Designing a minibinder for the ovochymase CUB domain

The target is the CUB domain of ovochymase from Halocynthia roretzi.

Target sequence: CGGIRELLTDHGEFSSKHYPNYYDADSICECFITAPTGKTIELNFLSFRLAGSDCADNVAIYDGLNSSYPRIIRLCINQGFNVTVPSSSNTMFVSFKTDGQVQDVGFEAYYYFS

Starting binder sequence: GNSSPSRKERLEYFKELLEFRSEILKIHIEEIKEILKNNKKLSKKDIIKLRVLTRSVKEAKKKIKKLA

Computed backbone of the complex, before any changes:
């Protein structure tokens, strides 16, 4: 992770960079998902474990193409475990940011178009 | 950064994941059985969820066996 990845298939899986090994400190991993017009996106977490207690390491999910769009949810620690996140339109942006302190396994997610 | 997870910590993690994902898979299989009992078609969503959960359970079992 360290760039933007576009996900165009009608279902797929992605994870934090080193999953299930510990993720990198001081990093940003960004993905966006684009469904055909008229469809929405459902994102599901298969696993989710982030370090710390202050949400410095977090996954933020936005209802659109980038972080200037409304944020649907911000997940840290174990908050993403078994969470489902729907979009309202055909795009979704996922941002994973980490600080320099402590790391953990990260996350593994799958999505499909609705 | 800091330490990587130990072999014991990784084993415990995958055991917890296996237990949780197995329960979710069981619930989803019962949902699928009910759909089929009522002569309804499985949606693409139902099939994708089944495939992903099945693979996740199999992968967790494989990781546990490797680490044990």

All structures and outcomes here are computed rather than measured, so every statement about binding is a prediction from a modelled interface.

The first mutant changes Ser4 to Pro in the binder's opening loop, where the serine grazes target Tyr22. Predicted binding is stronger, and this becomes the parent sequence, the best design so far. Pro4 makes no steady contact, but binder Asn2 now reaches target Tyr22, Val102 and Gln103. Proline may stiffen the loop in a useful shape.

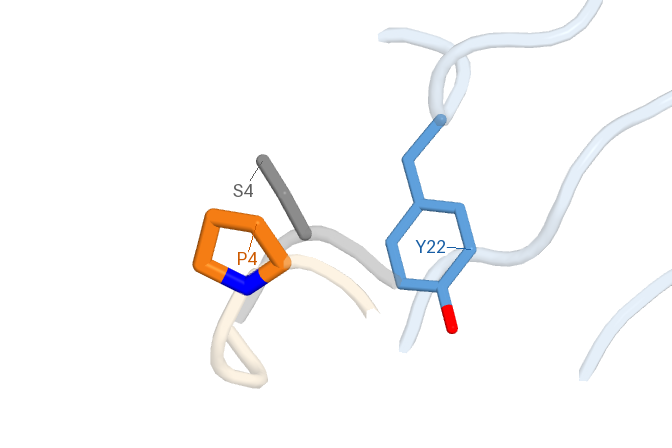
Ser4 to Pro near target Tyr22, with the old side chain gray, the new one orange and target residues blue. Dashes in these pictures mark polar contacts in a single prediction; the discussion ignores those that don't recur across predictions.

The next mutant combines Gly1 to Ser, Asn2 to His and Arg21 to Lys. Gly1 hydrogen-bonds to the backbone of target Gln101, Asn2 holds its new contacts, and Arg21, in helix 1, forms a salt bridge with target Glu108. The modelled interface deteriorates, and the edits are dropped. No reliable pose emerges, and the blame cannot be divided among them.

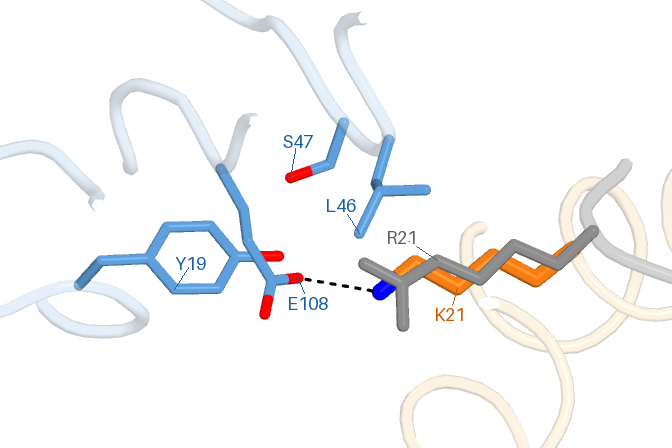
Arg21 to Lys, with target Tyr19, Leu46, Ser47 and Glu108.

Arg21 to Tyr alters that same salt-bridging residue alone. Predicted binding is much weaker, so arginine stays. The model cannot place this mutant with confidence. The site probably favors arginine's long reach and charged, hydrogen-bonding tip.

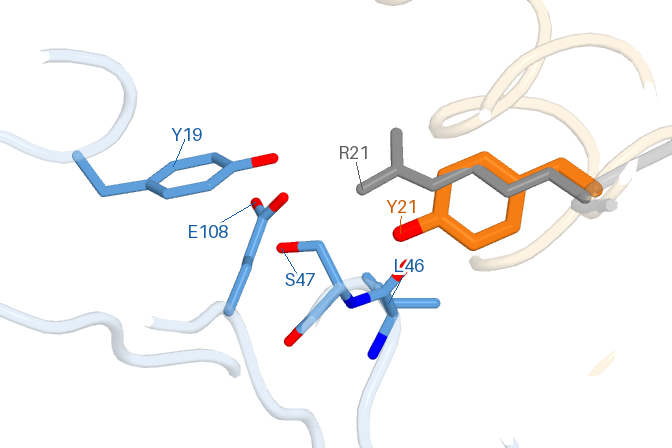
Arg21 to Tyr laid onto the parent's pose, with target Tyr19, Leu46, Ser47 and Glu108.

In helix 2, Ile48 to Ser replaces a side chain resting against target His11 and Tyr112. The modelled interface deteriorates sharply, and the edit is rejected. With no dependable pose to inspect, the likely explanation is that small, polar serine cannot cover these rings as isoleucine does.

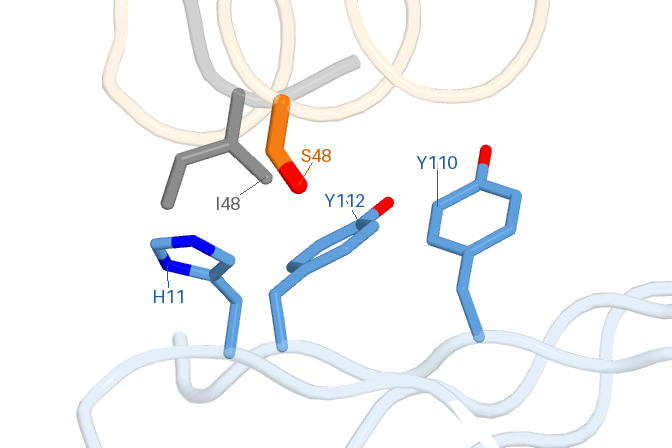
Ile48 to Ser, with target His11, Tyr110 and Tyr112.

Phe14 to Tyr adds a hydroxyl to a helix 1 ring that packs against target Pro20. Predicted binding is weaker, and the parent sequence stands. Tyr14 still meets Pro20, while binder Ile48 loses touch with target Tyr112. The hydroxyl may disturb how the binder sits.

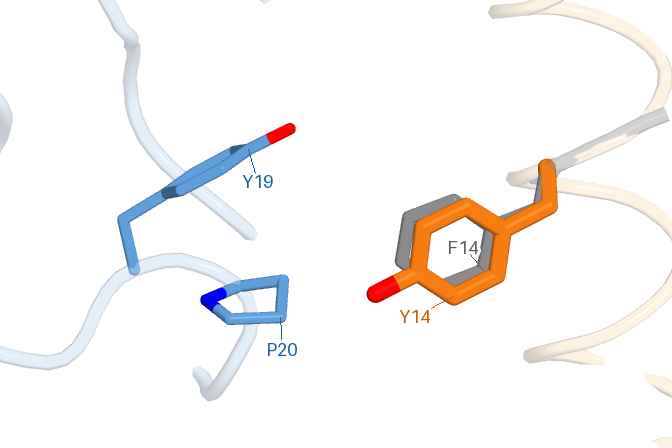
Phe14 to Tyr, with target Tyr19 and Pro20.

Phe14 to Met comes with Val52 to Ala and Arg55 to Lys. Besides the Phe14 contact, these edits affect helix 2, where Val52 lies against target Leu46 and Tyr110 and Arg55 pairs with target Glu13. Predicted binding is far weaker, and none is kept. The pose becomes uncertain, and no single edit can be held responsible.

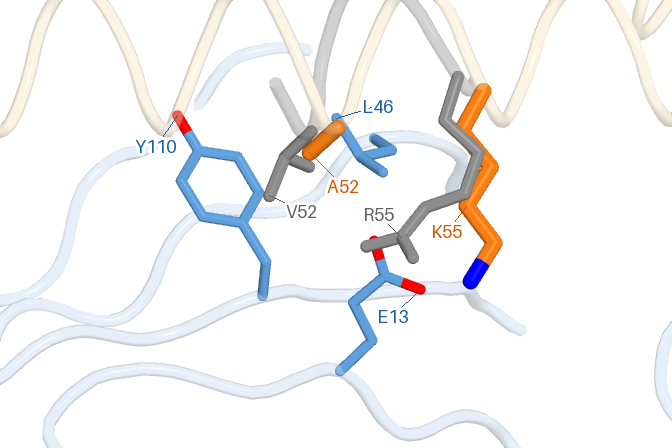
Val52 to Ala and Arg55 to Lys, with target Glu13, Leu46 and Tyr110.

Phe20 to His swaps the helix 1 ring that sits against target Phe81 and Asn82. The modelled interface deteriorates greatly, so Phe20 remains. The mutant has no trustworthy pose, which suggests that this patch prefers a large, nonpolar ring.

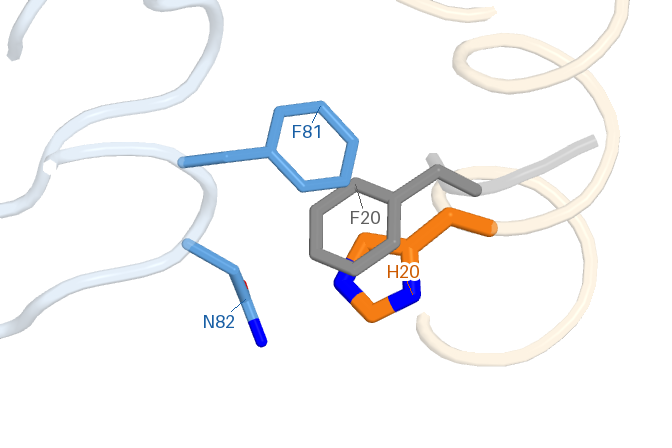
Phe20 to His, with target Phe81 and Asn82.

Ile32 to Val trims a helix 1 residue with no lasting target contact. The modelled interface improves, and the edit joins the parent sequence. Val32 makes no steady contact either, so the contacts do not explain the gain.

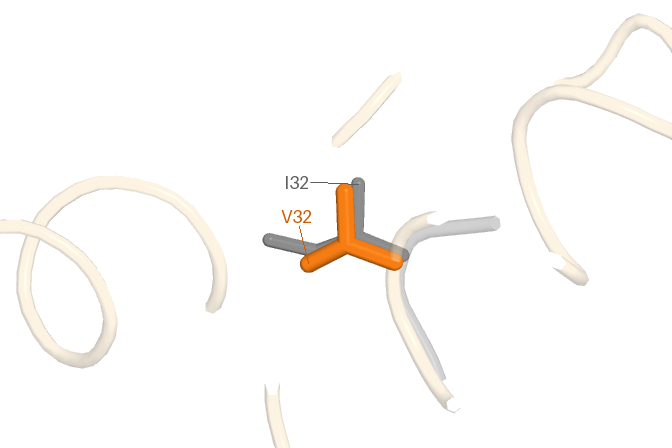
Ile32 to Val, with no target residue close enough to be drawn.

Arg10 to Asp reverses the charge of a helix 1 residue that hydrogen-bonds to target Asn21. Predicted binding is stronger, and the edit is carried forward. The pose shifts, and the new aspartate forms a salt bridge with target Arg49 and packs and hydrogen-bonds with target Tyr22. Binder Pro5 and Glu9 also reach Arg49, while Gly1 and Asn2 lose contacts. Pairing with the target's positive charge probably outweighs repulsion from nearby target Asp104.

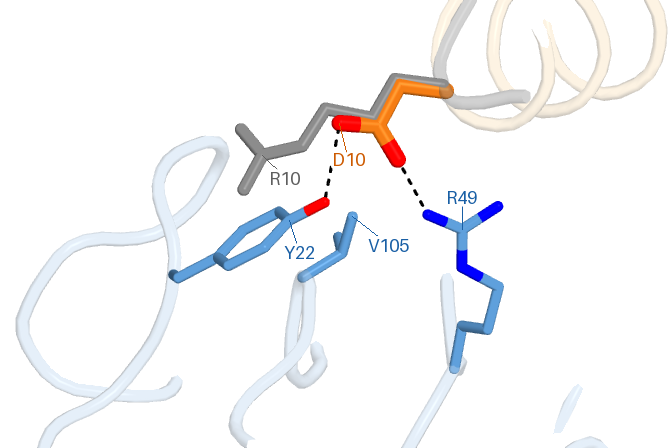
Arg10 to Asp, with the old binder laid onto the new pose beside target Tyr22, Arg49 and Val105.

Another mutant carries Glu9 to Asn, Asp10 to Leu and Lys44 to His. Binder Glu9 and Asp10 both engage target Arg49, while Lys44, in helix 2, pairs with the target's own Asp10. Predicted binding is much weaker, and the set is discarded. No convincing pose is found. Removing the charged partners on both helices is a plausible cause, though no edit is isolated.

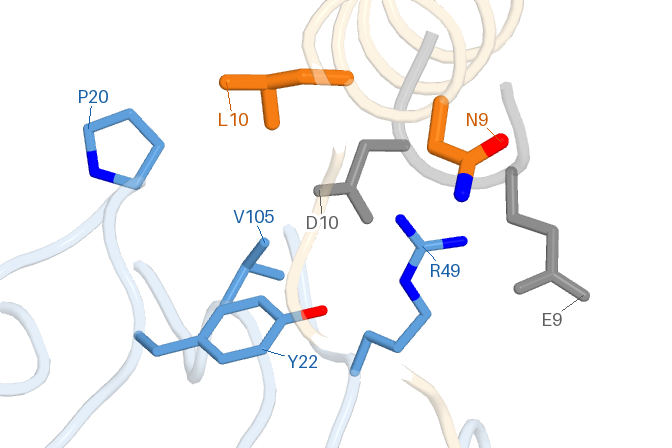
Asp10 to Leu and Glu9 to Asn, with target Pro20, Tyr22, Arg49 and Val105.

Ser3 to Pro, Leu17 to Ile and Lys63 to Thr span the loop and both helices. Ser3 brushes target Val102, Leu17 packs against target Ser47 and Phe81, and Lys63 touches target Pro20 and hydrogen-bonds to target Asn21. The modelled interface deteriorates markedly, leaving the parent sequence in place. The new residues keep the packing contacts, but the Asn21 bond disappears and binder Tyr13 leaves target Phe81. Isoleucine's branching close to the backbone may fit poorly here, although any of the edits could contribute.

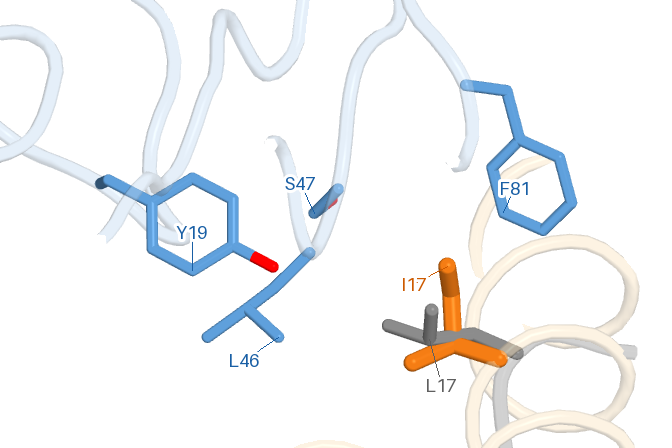
Leu17 to Ile, with target Tyr19, Leu46, Ser47 and Phe81.

Ser3 to Tyr enlarges the loop residue that brushes target Val102. Predicted binding is essentially unchanged, and the edit is not adopted. Binder Pro5 gains a backbone hydrogen bond to target Tyr22, and Ile48 reaches target Tyr110. Tyr3 itself only skims Val102, so its bulk apparently adds little.

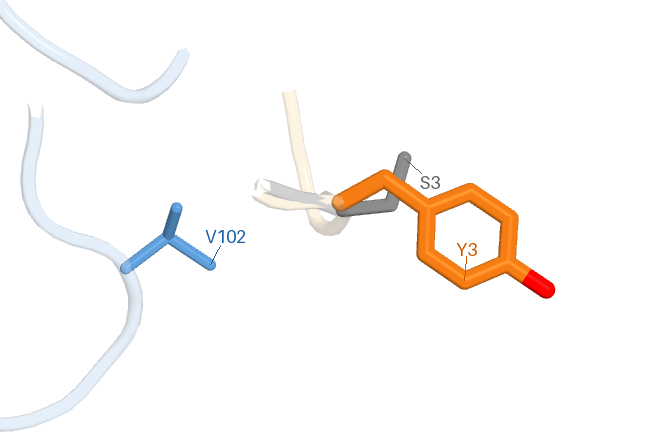
Ser3 to Tyr beside target Val102.

Lys45 to Met alters a helix 2 residue that both lies against and hydrogen-bonds to target Tyr112. Predicted binding is weaker, so lysine is retained. Methionine preserves the packing but not the hydrogen bond, and binder Glu59 comes close to the like-charged target Glu108. Lysine's amino group probably matters as well as its hydrocarbon stem.

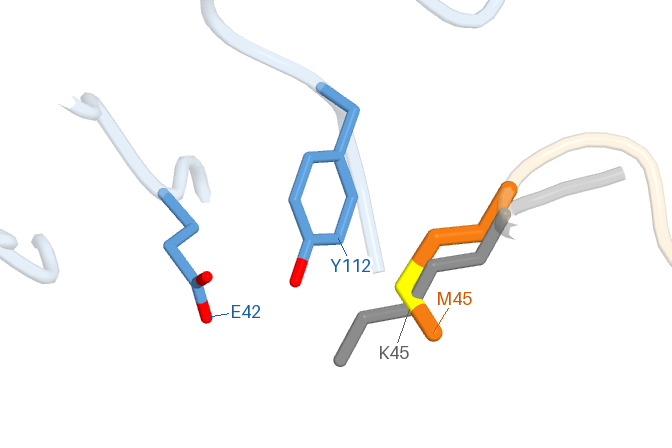
Lys45 to Met, with target Glu42 and Tyr112.

Ser3 to Tyr and Val52 to Ala are now combined with Lys63 to Gln. Ser3 lies by target Val102, Val52 against target Glu13, Leu46 and Tyr110, and Lys63 at target Pro20 and Asn21. The modelled interface improves, and all three edits enter the parent sequence. Ala52 gives up Leu46 but makes a backbone hydrogen bond with Glu13, binder Ile48 and Lys49 settle against Tyr110, and Gln63 keeps only Pro20. A smaller residue at 52 may let helix 2 sit closer, though the credit cannot be assigned. Evidently neither Ala52 nor losing the Asn21 bond is ruinous in every setting.

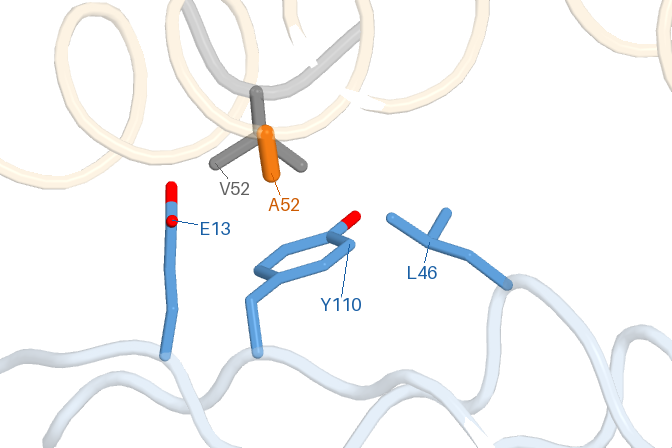
Val52 to Ala, with target Glu13, Leu46 and Tyr110.

The following mutant has Tyr13 to Met, Ile48 to Phe and Arg55 to Ala. In helix 1, Tyr13 hydrogen-bonds to target Ser47 and the Phe48 backbone and packs against target Arg49 and Phe81. Ile48 covers target His11 and Tyr110, and Arg55 pairs with target Glu13. Predicted binding is far weaker, and the edits are abandoned. The model finds no firm pose. Lost polar bonds and crowding at position 48 could each be responsible.

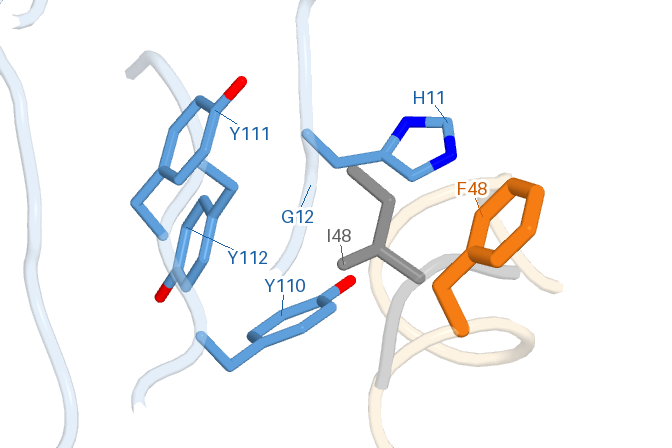
Ile48 to Phe, with target His11, Gly12, Tyr110, Tyr111 and Tyr112.

Ala52 to Ser, Glu59 to His and Lys66 to Arg all fall in helix 2. Ala52 meets target Glu13 and Tyr110, Glu59 rests on target Pro20, and Lys66 grazes target Asn21. Predicted binding is stronger, making this the new parent sequence. Ser52 adds a hydrogen bond to Glu13, His59 packs against target Tyr19 and Pro20 and hydrogen-bonds to target Glu108, and Arg66 stays peripheral. Offering donors to these glutamates, while removing a negative charge, probably helps, though the edits are tested only together.

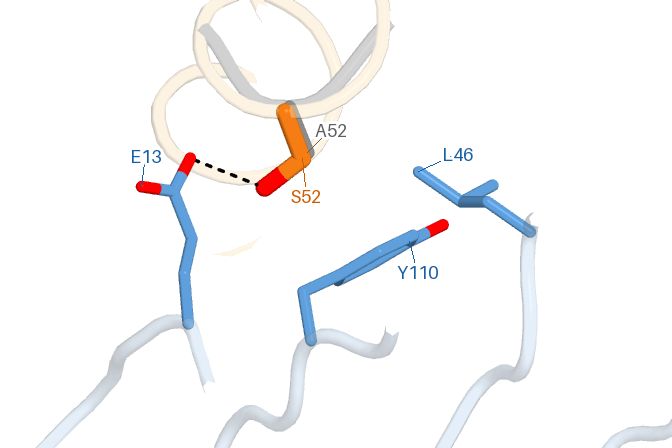
Ala52 to Ser, with target Glu13, Leu46 and Tyr110.

Phe20 to Leu is tried with Ile48 to Val and Ser56 to Lys. Phe20 packs against target Phe81 and Asn82, Ile48 spans target His11 to Glu13 plus Tyr110 and Tyr112, and Ser56, in helix 2, hydrogen-bonds to target Glu108. The modelled interface deteriorates severely, and nothing is carried forward. No credible pose remains. Smaller side chains may underfill both patches, or lysine may be too long for position 56.

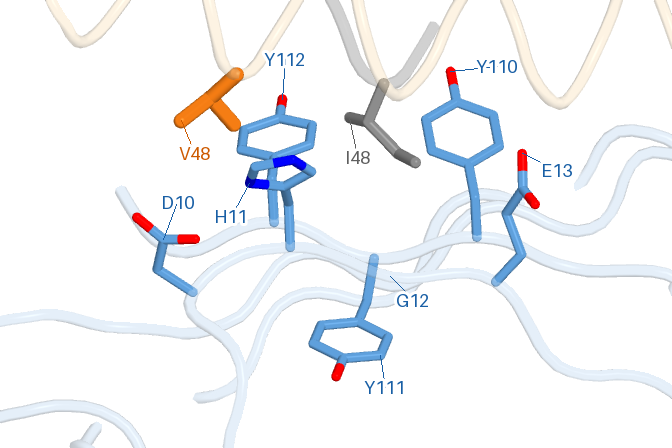
Ile48 to Val laid onto the parent's pose, with target His11, Gly12, Glu13, Tyr110 and Tyr112 among the residues drawn.

A further mutant joins Tyr3 to Ser, Asp10 to Glu and Arg21 to Gln. Tyr3 skims target Val102, and binder Asp10 holds target Tyr22 and Arg49. Arg21 now packs against target Leu46 and hydrogen-bonds to its backbone and to target Asn82. Predicted binding is much weaker, so the parent sequence stands. The pose is again unresolved. Since serine and tyrosine performed alike at position 3 earlier, the longer acid at 10 or the lost arginine is the likelier cause.

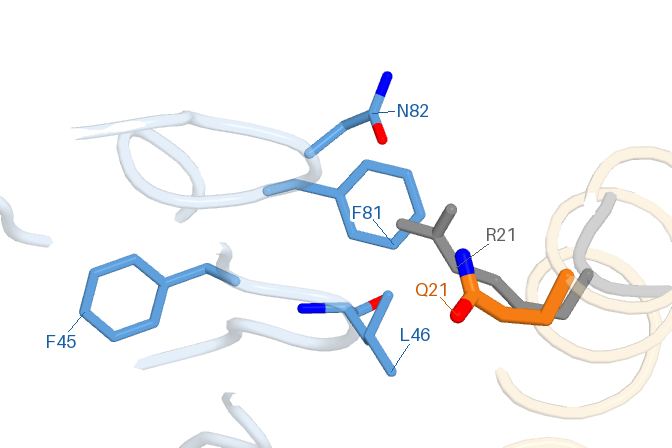
Arg21 to Gln laid onto the parent's pose, with target Phe45, Leu46, Phe81 and Asn82.

The best design overall is the parent sequence that acquired Ser52, His59 and Arg66. Its interface is modelled with confidence, and its predicted binding is far stronger than that of the starting binder.

Final binder sequence: GNYPPSRKEDLEYFKELLEFRSEILKIHIEEVKEILKNNKKLSKKDIIKLRSLTRSVKHAKKQIKRLA

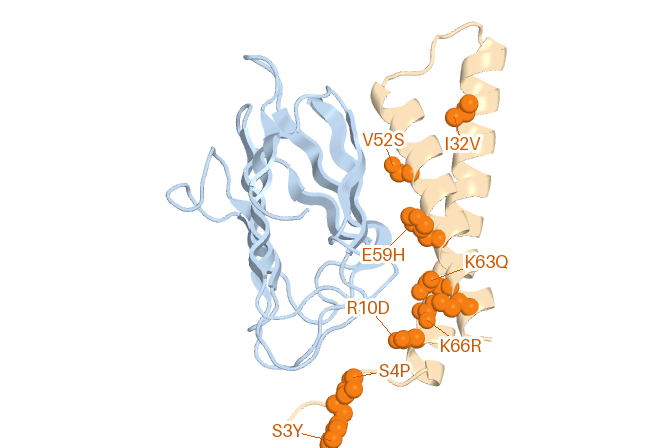
The final complex, with the target pale blue, the binder pale orange and side chains that differ from the start as orange spheres.

Against this target, the predictions favor a binder that engages with both helices. On helix 1, they favor a short acid at 10 for target Arg49 and Tyr22, phenylalanine at 14 and 20 for target Pro20 and Phe81, and arginine at 21 near target Leu46 and Asn82. Tyr13 and Leu17 pack around target Ser47, though neither is tested alone. In the opening loop, proline suits position 4.

On helix 2, the predictions favor isoleucine at 48 among target His11, Tyr110 and Tyr112, and lysine at 45 against Tyr112. Evidence from combined edits also supports positive charges at 44 and 55 for target Asp10 and Glu13, a small polar residue at 52, and hydrogen-bond donors at 56 and 59 for target Glu108. The changes to avoid are a positive charge at 10, added polarity at 14, 20 or 48, and the loss of Arg21 or Lys45. Even a replacement as similar as tyrosine for phenylalanine can weaken predicted binding.